Design review: a nanobody against the propanediol utilization protein PduH

The most distinctive residue of this site is Trp43 of the target, a large aromatic side chain on a strand, flanked by Thr42 and Thr44. The target is PduH, a propanediol utilization protein from Eubacteriales, and the sequence used here may be one domain of it.

Target sequence: MNASQIAMTKPTVHVLCSPDVPEKAFWQLLYGMEEEGIPCETWTKMEGDALSMAWEGAQASRLGVGVGMDGQDAVLHVSKFDFGQPLFRIPVRSAGQVRILGANAARLVKKLPLKPLEGR

The binder is a nanobody, a single antibody domain that reaches its target mainly through three loops, CDR1, CDR2 and CDR3. Residue numbers simply count along each chain as shown, so they do not follow an antibody numbering scheme.

Starting nanobody sequence: EVQLVESGGGQVETGGSLRLSCQASGSDFDLYSFAWFRQRPGKEREFVATILRSGSYITYGSSVKGRFTISRDNAKSTVYLQMNSLKPEDTAVYYCYAERRLRGSWGQGTQVTVSS

The two are predicted to dock like this:
Amino acid sequence: MNASQIAMTKPTVHVLCSPDVPEKAFWQLLYGMEEEGIPCETWTKMEGDALSMAWEGAQASRLGVGVGMDGQDAVLHVSKFDFGQPLFRIPVRSAGQVRILGANAARLVKKLPLKPLEGR
Amino acid sequence: EVQLVESGGGQVETGGSLRLSCQASGSDFDLYSFAWFRQRPGKEREFVATILRSGSYITYGSSVKGRFTISRDNAKSTVYLQMNSLKPEDTAVYYCYAERRLRGSWGQGTQVTVSS
């Protein structure tokens, strides 16, 4: 696609995953985001942890919101935050919380109140 | 499942250019995100460039940034890698990779050789 076509595409939340992310957690994140109606794009990275991927995703997203997931954690980050201080960091195996994390990523974009989430 | 065939490899002198193509077959090309990887002699396969399905997220490996450009043409179901200012260290087998919903497919690769 040329630059004009790219400028007309809908911006997305970026979801970067390591190869060892549990498939259930991945789908729960997407369900949470889909429930709130904000598009995301997903990609598997061979290097990085949940924190670094969330930060990278947020920096590259035109919406300024990124999610990183690895075999241990799911992280929601914002482009204006310091690298080491994400908005949320939760265990990736907590499927219900991961779904809420996805919903909160979308709610951040929409400027809606965030749903309660354990951890940060 | 998507099937990928790379083309456009060959031999070129230092400073030259090549354009690689990755033809995808199968349904739903526009739902896939793509990357190019390469395997240099004696090295592990390494990341070169990524383009997500919307075309808005594009990243490059540090060794190729500024010299290589990834693009996609959804109408032709094709992903490209334009390689400029080629160096001998760019000599490698280049692989196209497609991903959807954590599931990936690899092409067979195309050889690029940059002579001094």
């Amino acid at each position: 696609m040329n630059a004009s076509q790219i400028a007309m595409t809908k911006p997305t939340v970026h979801v970067l995953c390591s190869p060892d992310v549990p498939e259930k957690a991945f789908w729960q994140l997407l369900y949470g985001m889909e429930e709130e109606g904000i598009p995301c794009e997903t990609w598997t990275k061979m290097e990085g942890d949940a924190l670094s991927m969330a930060w990278e995703g947020a920096q590259a997203s035109r919406l300024g919101v990124g999610v990183g997931m690895d075999g241990q954690d799911a992280v929601l980050h914002v482009s204006k935050f310091d690298f080491g201080q994400p908005l949320f960091r939760i265990p990736v195996r907590s499927a219900g919380q991961v779904r809420i994390l996805g919903a909160n990523a979308a709610r951040l974009v929409k400027k809606l109140p965030l749903k309660p989430l354990e951890g940060r | 499942e998507v099937q990928l065939v790379e083309s456009g490899g060959g031999q070129v002198e230092t400073g030259g250019s090549l354009r690689l193509s990755c033809q995808a077959s199968g349904s739903d090309f526009d739902l896939y995100s793509f990357a190019w990887f390469r395997q240099r002699p004696g090295k592990e396969r390494e990341f070169v460039a990524t383009i997500l399905r919307s075309g808005s997220y594009i990243t490059y490996g540090s060794s190729v940034k500024g010299r290589f450009t990834i693009s996609r043409d959804n109408a032709k179901s094709t992903v490209y890698l334009q390689m400029n200012s080629l160096k001998p260290e760019d000599t490698a087998v280049y692989y196209c990779y497609a991903e959807r919903r954590l599931r990936g497919s690899w092409g067979q690769g195309t050889q690029v050789t940059v002579s001094s």

In the starting design, all three loops meet Trp43: Ser33 and Ala35 from CDR1, Thr50 and Leu52 from CDR2, and Tyr97 and Glu99 from CDR3. Glu99 also hydrogen-bonds to Thr44 of the target. To one side, the binder's Arg101 and Leu102 reach a greasy patch that includes the target's Phe26 and Trp27. To the other, the binder's Ser54 and Tyr57 hydrogen-bond to the target's Glu41 and Glu56. Each candidate below changes one or two binder residues in the incumbent, the best design so far, and takes its place only if it ranks higher. The structures and the binding outcomes alike are computed by prediction models; nothing here has been measured in a laboratory.

1. The first candidate carries p.Leu31Ile, in CDR1. It is favored by the calculation over the starting design and becomes the incumbent. Neither leucine nor isoleucine holds a steady contact with the target, so any benefit is presumably indirect. Elsewhere in the model, the backbone of binder Arg53 gains a hydrogen bond to the target's Glu41, Ser56 gains one to His14, and Arg101 now also touches Leu30. In exchange, Tyr57 loses its contact with His14 and Leu102 its contact with Cys17. These shifts are mixed and do not clearly explain the gain.

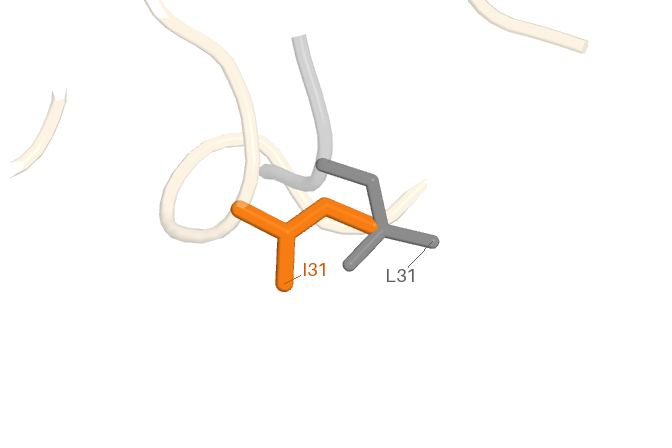
Close-up of p.Leu31Ile, with the old side chain in gray and the new one in orange; no target residue, which would be blue, is close enough to be drawn. Throughout, dashed lines are the polar contacts of just the one model drawn; the text counts only contacts that most of the models share.

2. The next candidate carries p.Leu102Trp, in CDR3. It is less likely to bind than the incumbent, by the model, and is set aside. Leu102 lies against the target's Val21 and Phe26; the tryptophan covers both and adds Cys17 and Glu23. The binder's framework residue Phe37 also picks up the target's Met46. Yet Arg101 next door loses Phe26, and the backbone of Arg53 loses its hydrogen bond to Glu41. A likely reading is that the bulkier ring gains its own contacts at its neighbors' expense.

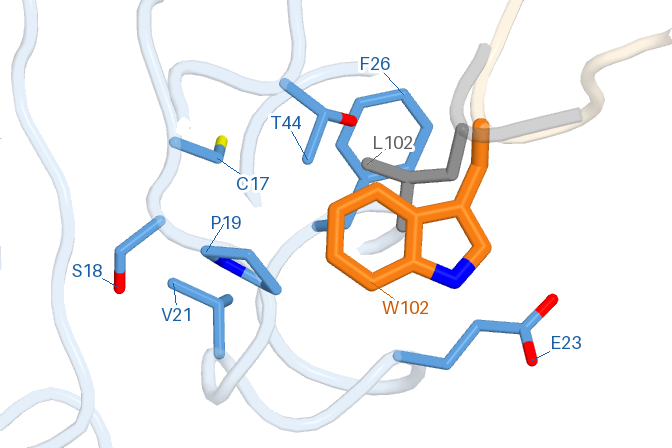
Close-up of p.Leu102Trp, with Cys17, Val21, Glu23 and Phe26 among the target residues drawn.

3. This candidate pairs p.Ala35Asp/p.Tyr97Arg, one replacement in CDR1 and one in CDR3. It is strongly disfavored by the calculation, and the incumbent stays. Both original residues sit against the target's Trp43, Ala35 as a small nonpolar side chain and Tyr97 as an aromatic one. The model does not settle on a reliable placement for the pair, so the new contacts cannot be read. Charged side chains probably suit the face of Trp43 poorly, though the two replacements cannot be told apart.

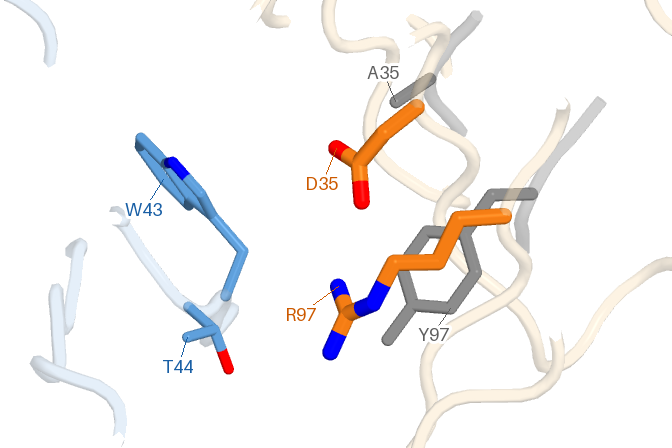
Close-up of p.Ala35Asp and p.Tyr97Arg, with the target's Trp43 and Thr44.

4. Here the replacement is p.Gly55Ser, in CDR2. The model predicts it to diminish binding, and the incumbent is kept. Gly55 only grazes the target's Met1 and Ile6, and the serine grazes Met1 alone. The binder's Tyr57 regains its contact with His14, which does not rescue the ranking. A polar side chain may have little to gain beside two hydrophobic residues, but contacts this light explain the result only weakly.

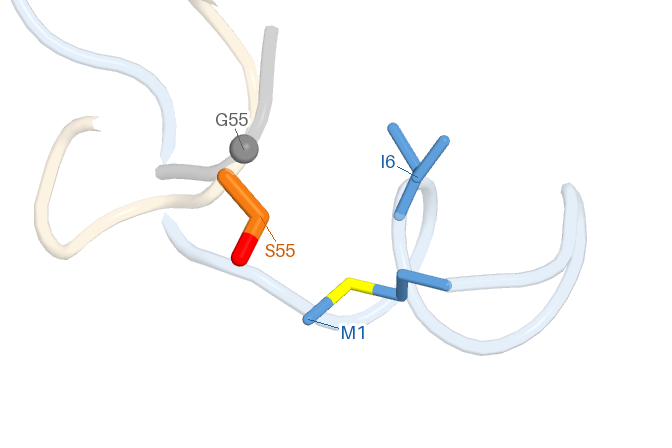
Close-up of p.Gly55Ser, with the target's Met1 and Ile6.

5. The candidate carries p.Ser33Gln, in CDR1. It is far less likely to bind, by the model, and goes no further. In the incumbent, Ser33 is a small residue resting against the target's Trp43. With glutamine the model gives no trustworthy arrangement, so it is not possible to say what the new side chain touches. The simplest inference is one of size: glutamine is much longer than serine, and this spot beside Trp43 may have no space for it.

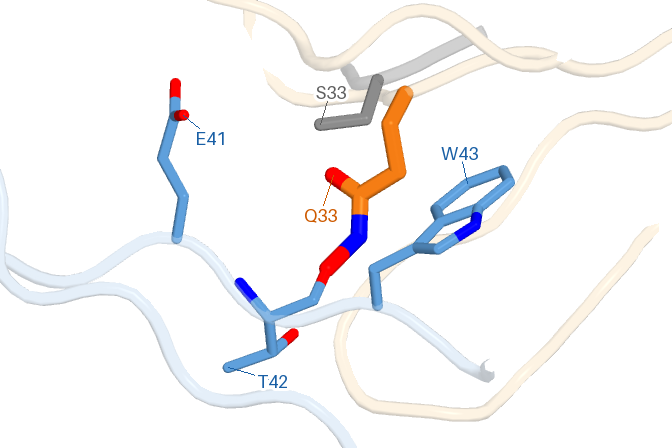
Close-up of p.Ser33Gln, with the target's Glu41, Thr42 and Trp43.

6. The replacement is p.Ser56Thr, in CDR2. Binding is predicted to diminish, and the incumbent remains in place. Ser56 hydrogen-bonds to the target's His14; threonine loses that bond and only brushes Ile6, His14 and Arg62. The backbone of neighboring Ser54 also lets go of Thr9, while Tyr57 gains a contact with His14. Since threonine keeps a hydroxyl group, its extra methyl group is the likelier source of trouble.

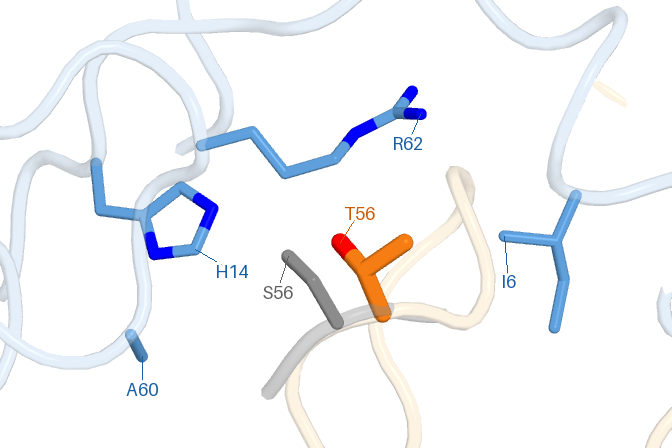
Close-up of p.Ser56Thr, with the target's Ile6, His14, Ala60 and Arg62.

7. This candidate combines p.Phe34Met/p.Arg101Tyr, in CDR1 and CDR3. It is favored by the calculation and becomes the new incumbent. Residue 34 makes only slight contact with the target's Trp43, as phenylalanine or as methionine. Arg101 lies against Phe26, Trp27 and Leu30 and forms a salt bridge with Glu34 of the target; the tyrosine gives up the salt bridge but keeps all three hydrophobic contacts. An aromatic side chain plausibly suits this greasy patch better than a charged one. Still, the two replacements arrive together, and the gain cannot be assigned to either.

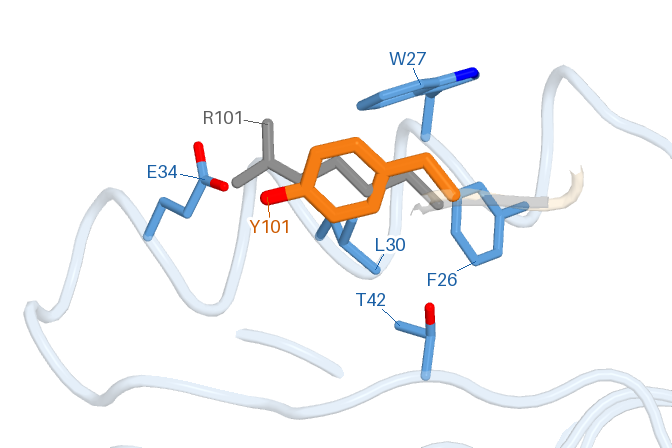
Close-up of p.Arg101Tyr, with the target's Phe26, Trp27, Leu30, Glu34 and Thr42.

8. Two neighbors in CDR2 change here, p.Ser54Asn/p.Gly55Trp. The pair is predicted to diminish binding sharply, and the incumbent stands. Ser54 holds the target's Thr9 and Glu41 through its backbone and Glu41 through its side chain. Asparagine keeps the side-chain bond and lies against Glu41, but both backbone bonds disappear. Trp55 gains a firm contact with Met1. Nearby, Ser56 loses its bond to His14, and Tyr57 trades Leu16 and a hydrogen bond to Lys45 for a contact with His14. The added bulk probably disturbs how this loop sits, though which residue is responsible remains open.

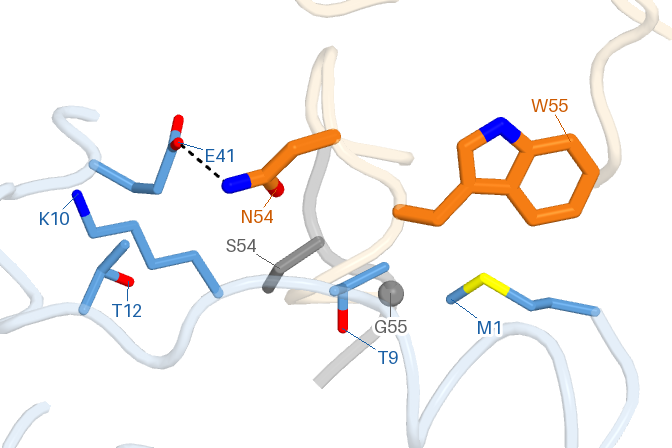
Close-up of p.Ser54Asn and p.Gly55Trp, with the target's Met1, Thr9, Lys10, Thr12 and Glu41.

9. The candidate joins p.Ser56Pro/p.Leu102Val, in CDR2 and CDR3. It is heavily disfavored by the calculation, and the incumbent is retained. Ser56 contributes a hydrogen bond to the target's His14, while Leu102 covers Val21, Glu23 and Phe26. No dependable pose emerges for the new pair. Proline cannot supply the side-chain hydrogen bond and valine is shorter than leucine, so either change could plausibly cost contact; the result does not separate them.

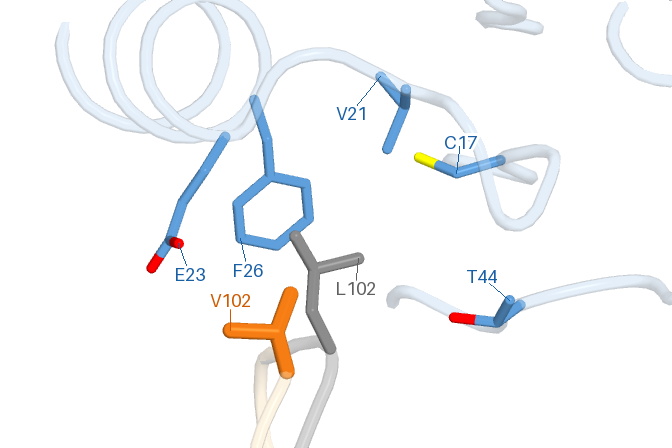
Close-up of p.Leu102Val, laid onto the earlier design's pose, with Cys17, Val21, Glu23, Phe26 and Thr44 of the target.

10. CDR1 changes again, with p.Ser33Met. This candidate is much less likely to bind, by the model, and the incumbent continues. Methionine still touches the target's Trp43, as serine does, and Tyr57 of the binder now reaches Trp43 too. However, Ala35 and Thr50 both lose their contact with that tryptophan, and the backbone of Ser54 loses Thr9. Like glutamine at this position, methionine is larger than serine, and it may be crowding out the residues that share Trp43 with it.

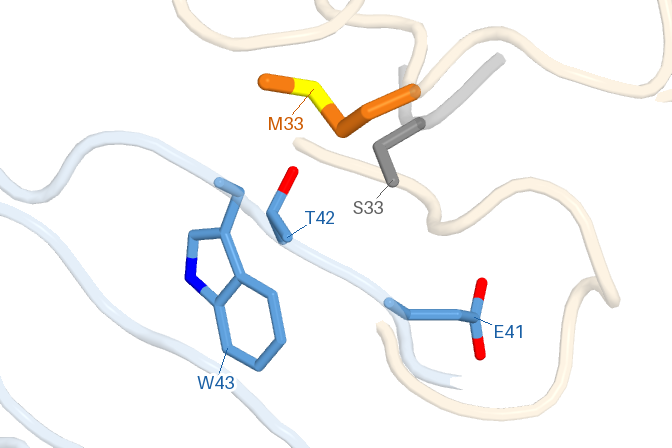
Close-up of p.Ser33Met, with the target's Glu41, Thr42 and Trp43.

11. The candidate carries p.Arg53Ala/p.Thr59His, both in CDR2. The model predicts it to boost binding, and it becomes the incumbent. The side chain of Arg53 lies against the target's Glu41 and hydrogen-bonds to the backbone of Cys40. Alanine gives up both, while the backbone at position 53 keeps its bond to Glu41. Thr59 barely meets Lys45 and Glu56, whereas His59 rests firmly against Lys45. The binder's framework residue Phe47 gains Trp43, and Tyr57 loses its hydrogen bond to Lys45. Histidine's larger side chain probably offers Lys45 more surface, but the gain belongs to the pair.

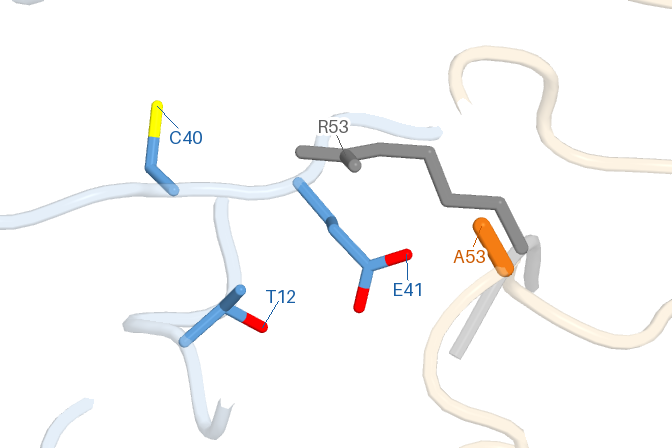
Close-up of p.Arg53Ala, with the target's Thr12, Cys40 and Glu41.

12. Two adjacent CDR2 residues are replaced, p.Ser56Met/p.Tyr57Leu. The outcome is a large predicted loss of binding, so the incumbent holds. Ser56 hydrogen-bonds to the target's His14 and to the backbone of Ala60. Tyr57 lies against Leu16, Glu56 and Ala60 and hydrogen-bonds to Glu56. The model offers no reliable view of the replacements. Neither methionine nor leucine has a hydroxyl group to keep these hydrogen bonds, which is a reasonable explanation, but the two changes are not tested apart.

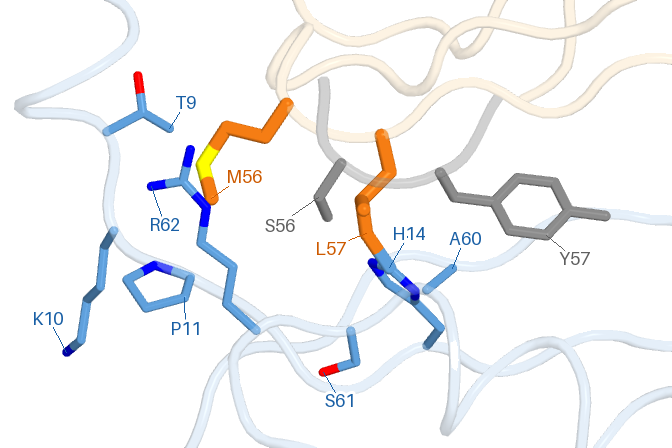
Close-up of p.Ser56Met and p.Tyr57Leu, with His14, Ala60 and Arg62 among the target residues drawn.

13. The replacement is p.Ser54Gly, in CDR2. The calculation neither favors nor disfavors it to any meaningful degree, and the incumbent is kept. Glycine loses the side-chain hydrogen bond to the target's Glu41, but the backbone at position 54 still bonds to Thr9 and Glu41. The backbone bond from Ala53 to Glu41 and the bond from Ser56 to His14 also vanish. That the ranking holds suggests that none of these lost bonds is decisive by itself.

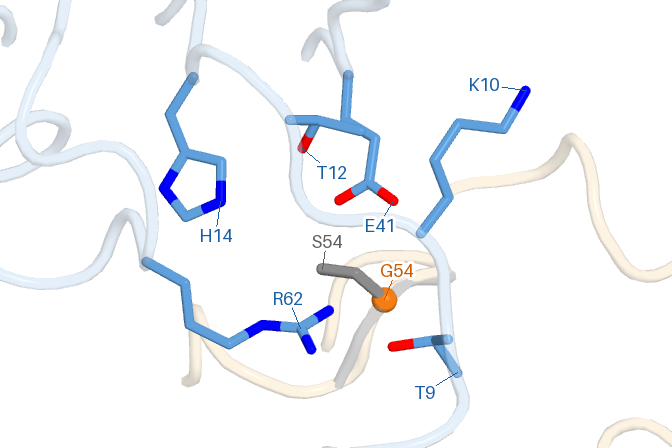
Close-up of p.Ser54Gly, with Thr9, His14 and Glu41 among the target residues drawn.

14. The same position now receives p.Ser54His. This candidate is strongly disfavored by the calculation and is not carried forward. Histidine keeps the backbone bond to the target's Glu41 but loses the one to Thr9 and the side-chain bond to Glu41. Farther off, Phe47 loses Trp43, Ser56 loses His14 and Leu102 loses Glu23. Since glycine is tolerated here without the side-chain bond, the size of histidine is the more plausible problem.

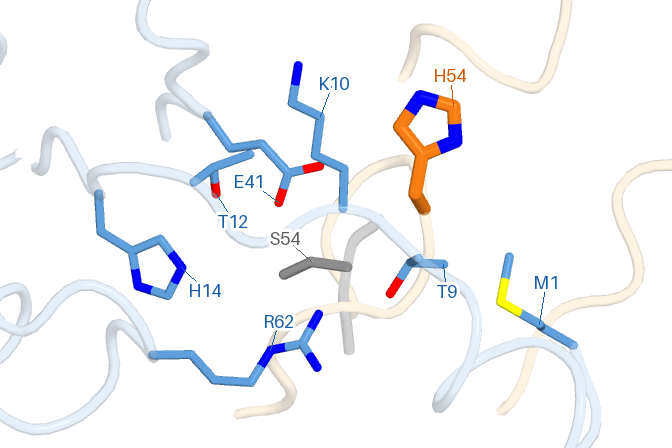
Close-up of p.Ser54His, with Met1, Thr9, His14 and Glu41 among the target residues drawn.

15. This candidate places two tyrosines, p.Leu52Tyr/p.Leu102Tyr, in CDR2 and CDR3. By the model it is far less likely to bind, and the incumbent stays. Leu52 lies against the target's His14, Glu41 and Trp43; Leu102 covers Cys17, Val21, Glu23 and Phe26. The predicted placement of both tyrosines is too uncertain to interpret. Tyrosine is larger and more polar than leucine, which may fit neither place, but the pair hides the share of each.

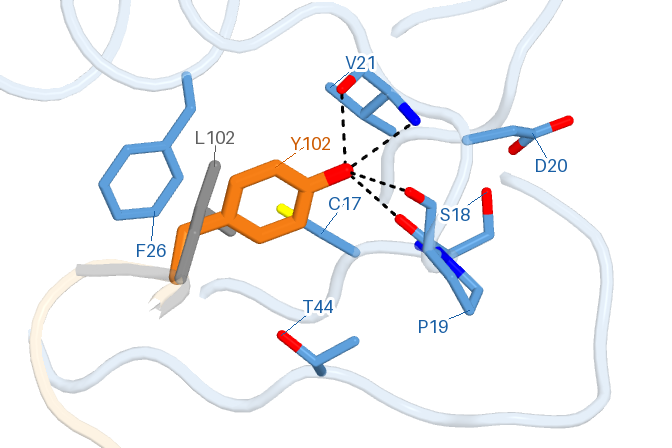
Close-up of p.Leu102Tyr, with Cys17, Val21 and Phe26 among the target residues drawn.

16. The candidate carries p.Leu52Arg/p.Arg103Thr, in CDR2 and CDR3. Its predicted binding falls steeply, and the incumbent is unchanged. Leu52 makes the hydrophobic contact with the target's Trp43 and also touches His14 and Glu41, while Arg103 forms a salt bridge with Glu23. The model finds no convincing position for the new residues. Arginine puts a charge where a greasy side chain sat, and threonine cannot form a salt bridge; either could contribute.

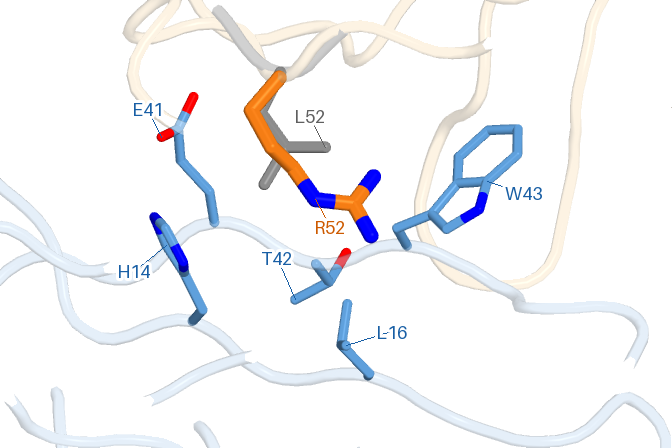
Close-up of p.Leu52Arg, laid onto the earlier design's pose, with the target's His14, Leu16, Glu41, Thr42 and Trp43.

17. Here p.Thr50Ile/p.Glu99Tyr alters CDR2 and CDR3 together. The calculation disfavors it by a wide margin, leaving the incumbent in place. Thr50 rests against the target's Trp43. Glu99 touches both Trp43 and Thr44, and its side chain hydrogen-bonds to the side chain and the backbone of Thr44. How the replacements would sit is unresolved. Tyrosine lacks the carboxylate of glutamate, so the bonds to Thr44 are probably hard to replace, though isoleucine may share the blame.

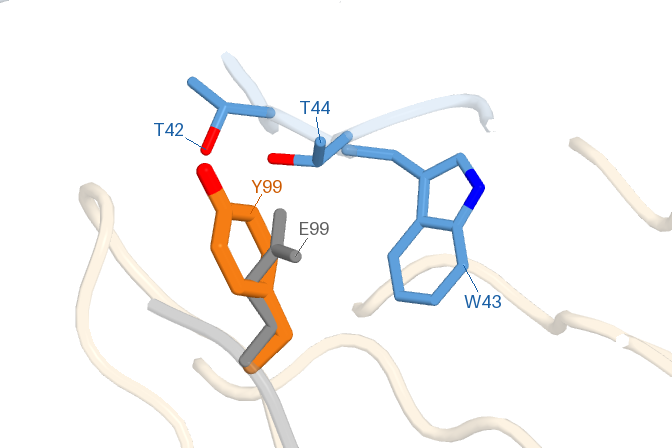
Close-up of p.Glu99Tyr, laid onto the earlier design's pose, with the target's Thr42, Trp43 and Thr44.

18. The replacements are p.Gly55Ser/p.Tyr101Gln, in CDR2 and CDR3. The model predicts them to diminish binding severely, and the incumbent remains. Gly55 only skims the target's Met1 and Ile6, while Tyr101 lies against Phe26, Trp27 and Leu30. No firm pose is available for the pair. Serine at position 55 gives a smaller drop when tried alone, in an earlier incumbent, so the loss of the aromatic ring at position 101 is a plausible addition, not a proven one.

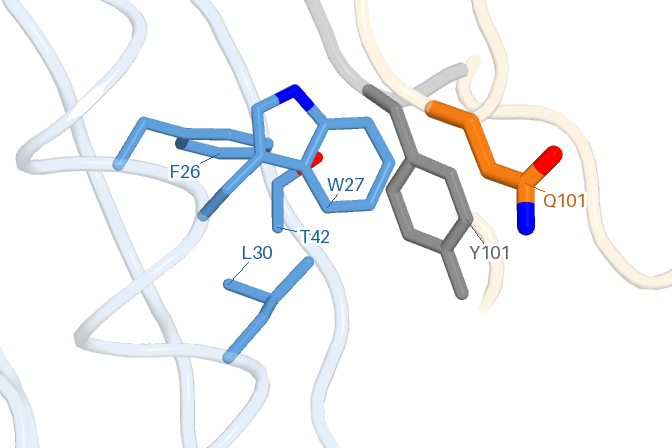
Close-up of p.Tyr101Gln, laid onto the earlier design's pose, with the target's Phe26, Trp27, Leu30 and Thr42.

19. The last candidate carries p.Arg103Lys, in CDR3. The model rates it about level with the incumbent, which therefore stays. Arg103 forms a salt bridge with the target's Glu23; lysine has the same charge but shows no steady contact with the target. The unchanged ranking suggests that this salt bridge matters little to the prediction.

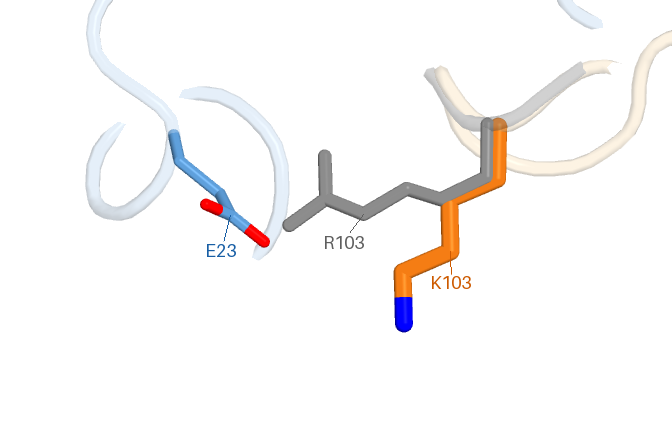
Close-up of p.Arg103Lys, with the target's Glu23.

The best design overall is the one from candidate 11, which carries p.Leu31Ile, p.Phe34Met, p.Arg53Ala, p.Thr59His and p.Arg101Tyr relative to the start. It ranks far better than the starting design, and its interface is predicted with confidence.

Final nanobody sequence: EVQLVESGGGQVETGGSLRLSCQASGSDFDIYSMAWFRQRPGKEREFVATILASGSYIHYGSSVKGRFTISRDNAKSTVYLQMNSLKPEDTAVYYCYAERYLRGSWGQGTQVTVSS

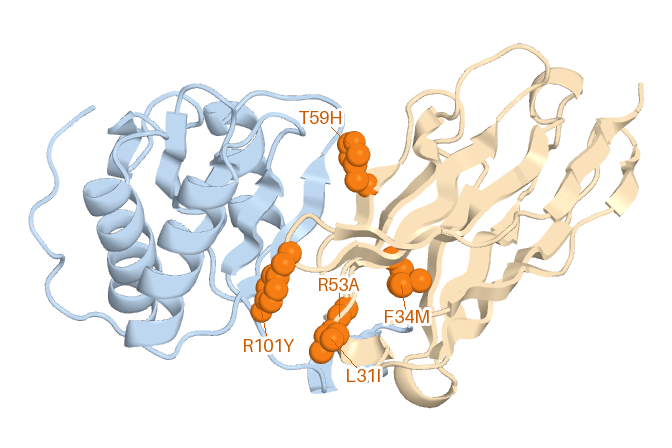
The whole final complex, with the target in pale blue, the binder in pale orange and the side chains that differ from the start as orange spheres.

What this target wants from a binder, as far as the predictions favor anything, is a close fit around Trp43. Position 33 should stay small, since both larger side chains tried there rank far worse. Ala35, Thr50, Leu52 and Tyr97 also line this tryptophan and are best left alone, although each was changed only alongside another residue. Glu99 adds hydrogen bonds to Thr44, and its one replacement, also in a pair, fares badly.

The patch formed by Phe26, Trp27 and Leu30 favors an aromatic residue at position 101. Beside it, position 102 favors leucine: tryptophan ranks worse by itself, and valine and tyrosine fail in company. The salt bridge from position 103 to Glu23 looks optional, because lysine does as well without it.

In CDR2, the predictions favor compact residues. Position 54 accepts serine or glycine but not histidine, and its backbone contacts seem to count for more than its side chain. Position 55 favors glycine, and position 56 favors serine over even the slightly larger threonine. Tyr57, with its hydrogen bond to Glu56, is worth keeping, though it was tested only together with position 56. Alanine at 53 and histidine at 59 are favored as a pair.

The things to avoid are bulk at positions 33 and 54 and, more tentatively, charge against Trp43. Isoleucine at position 31 is a reminder that a residue with no steady contact can still shift the prediction. Whether any of these designs binds PduH remains to be tested.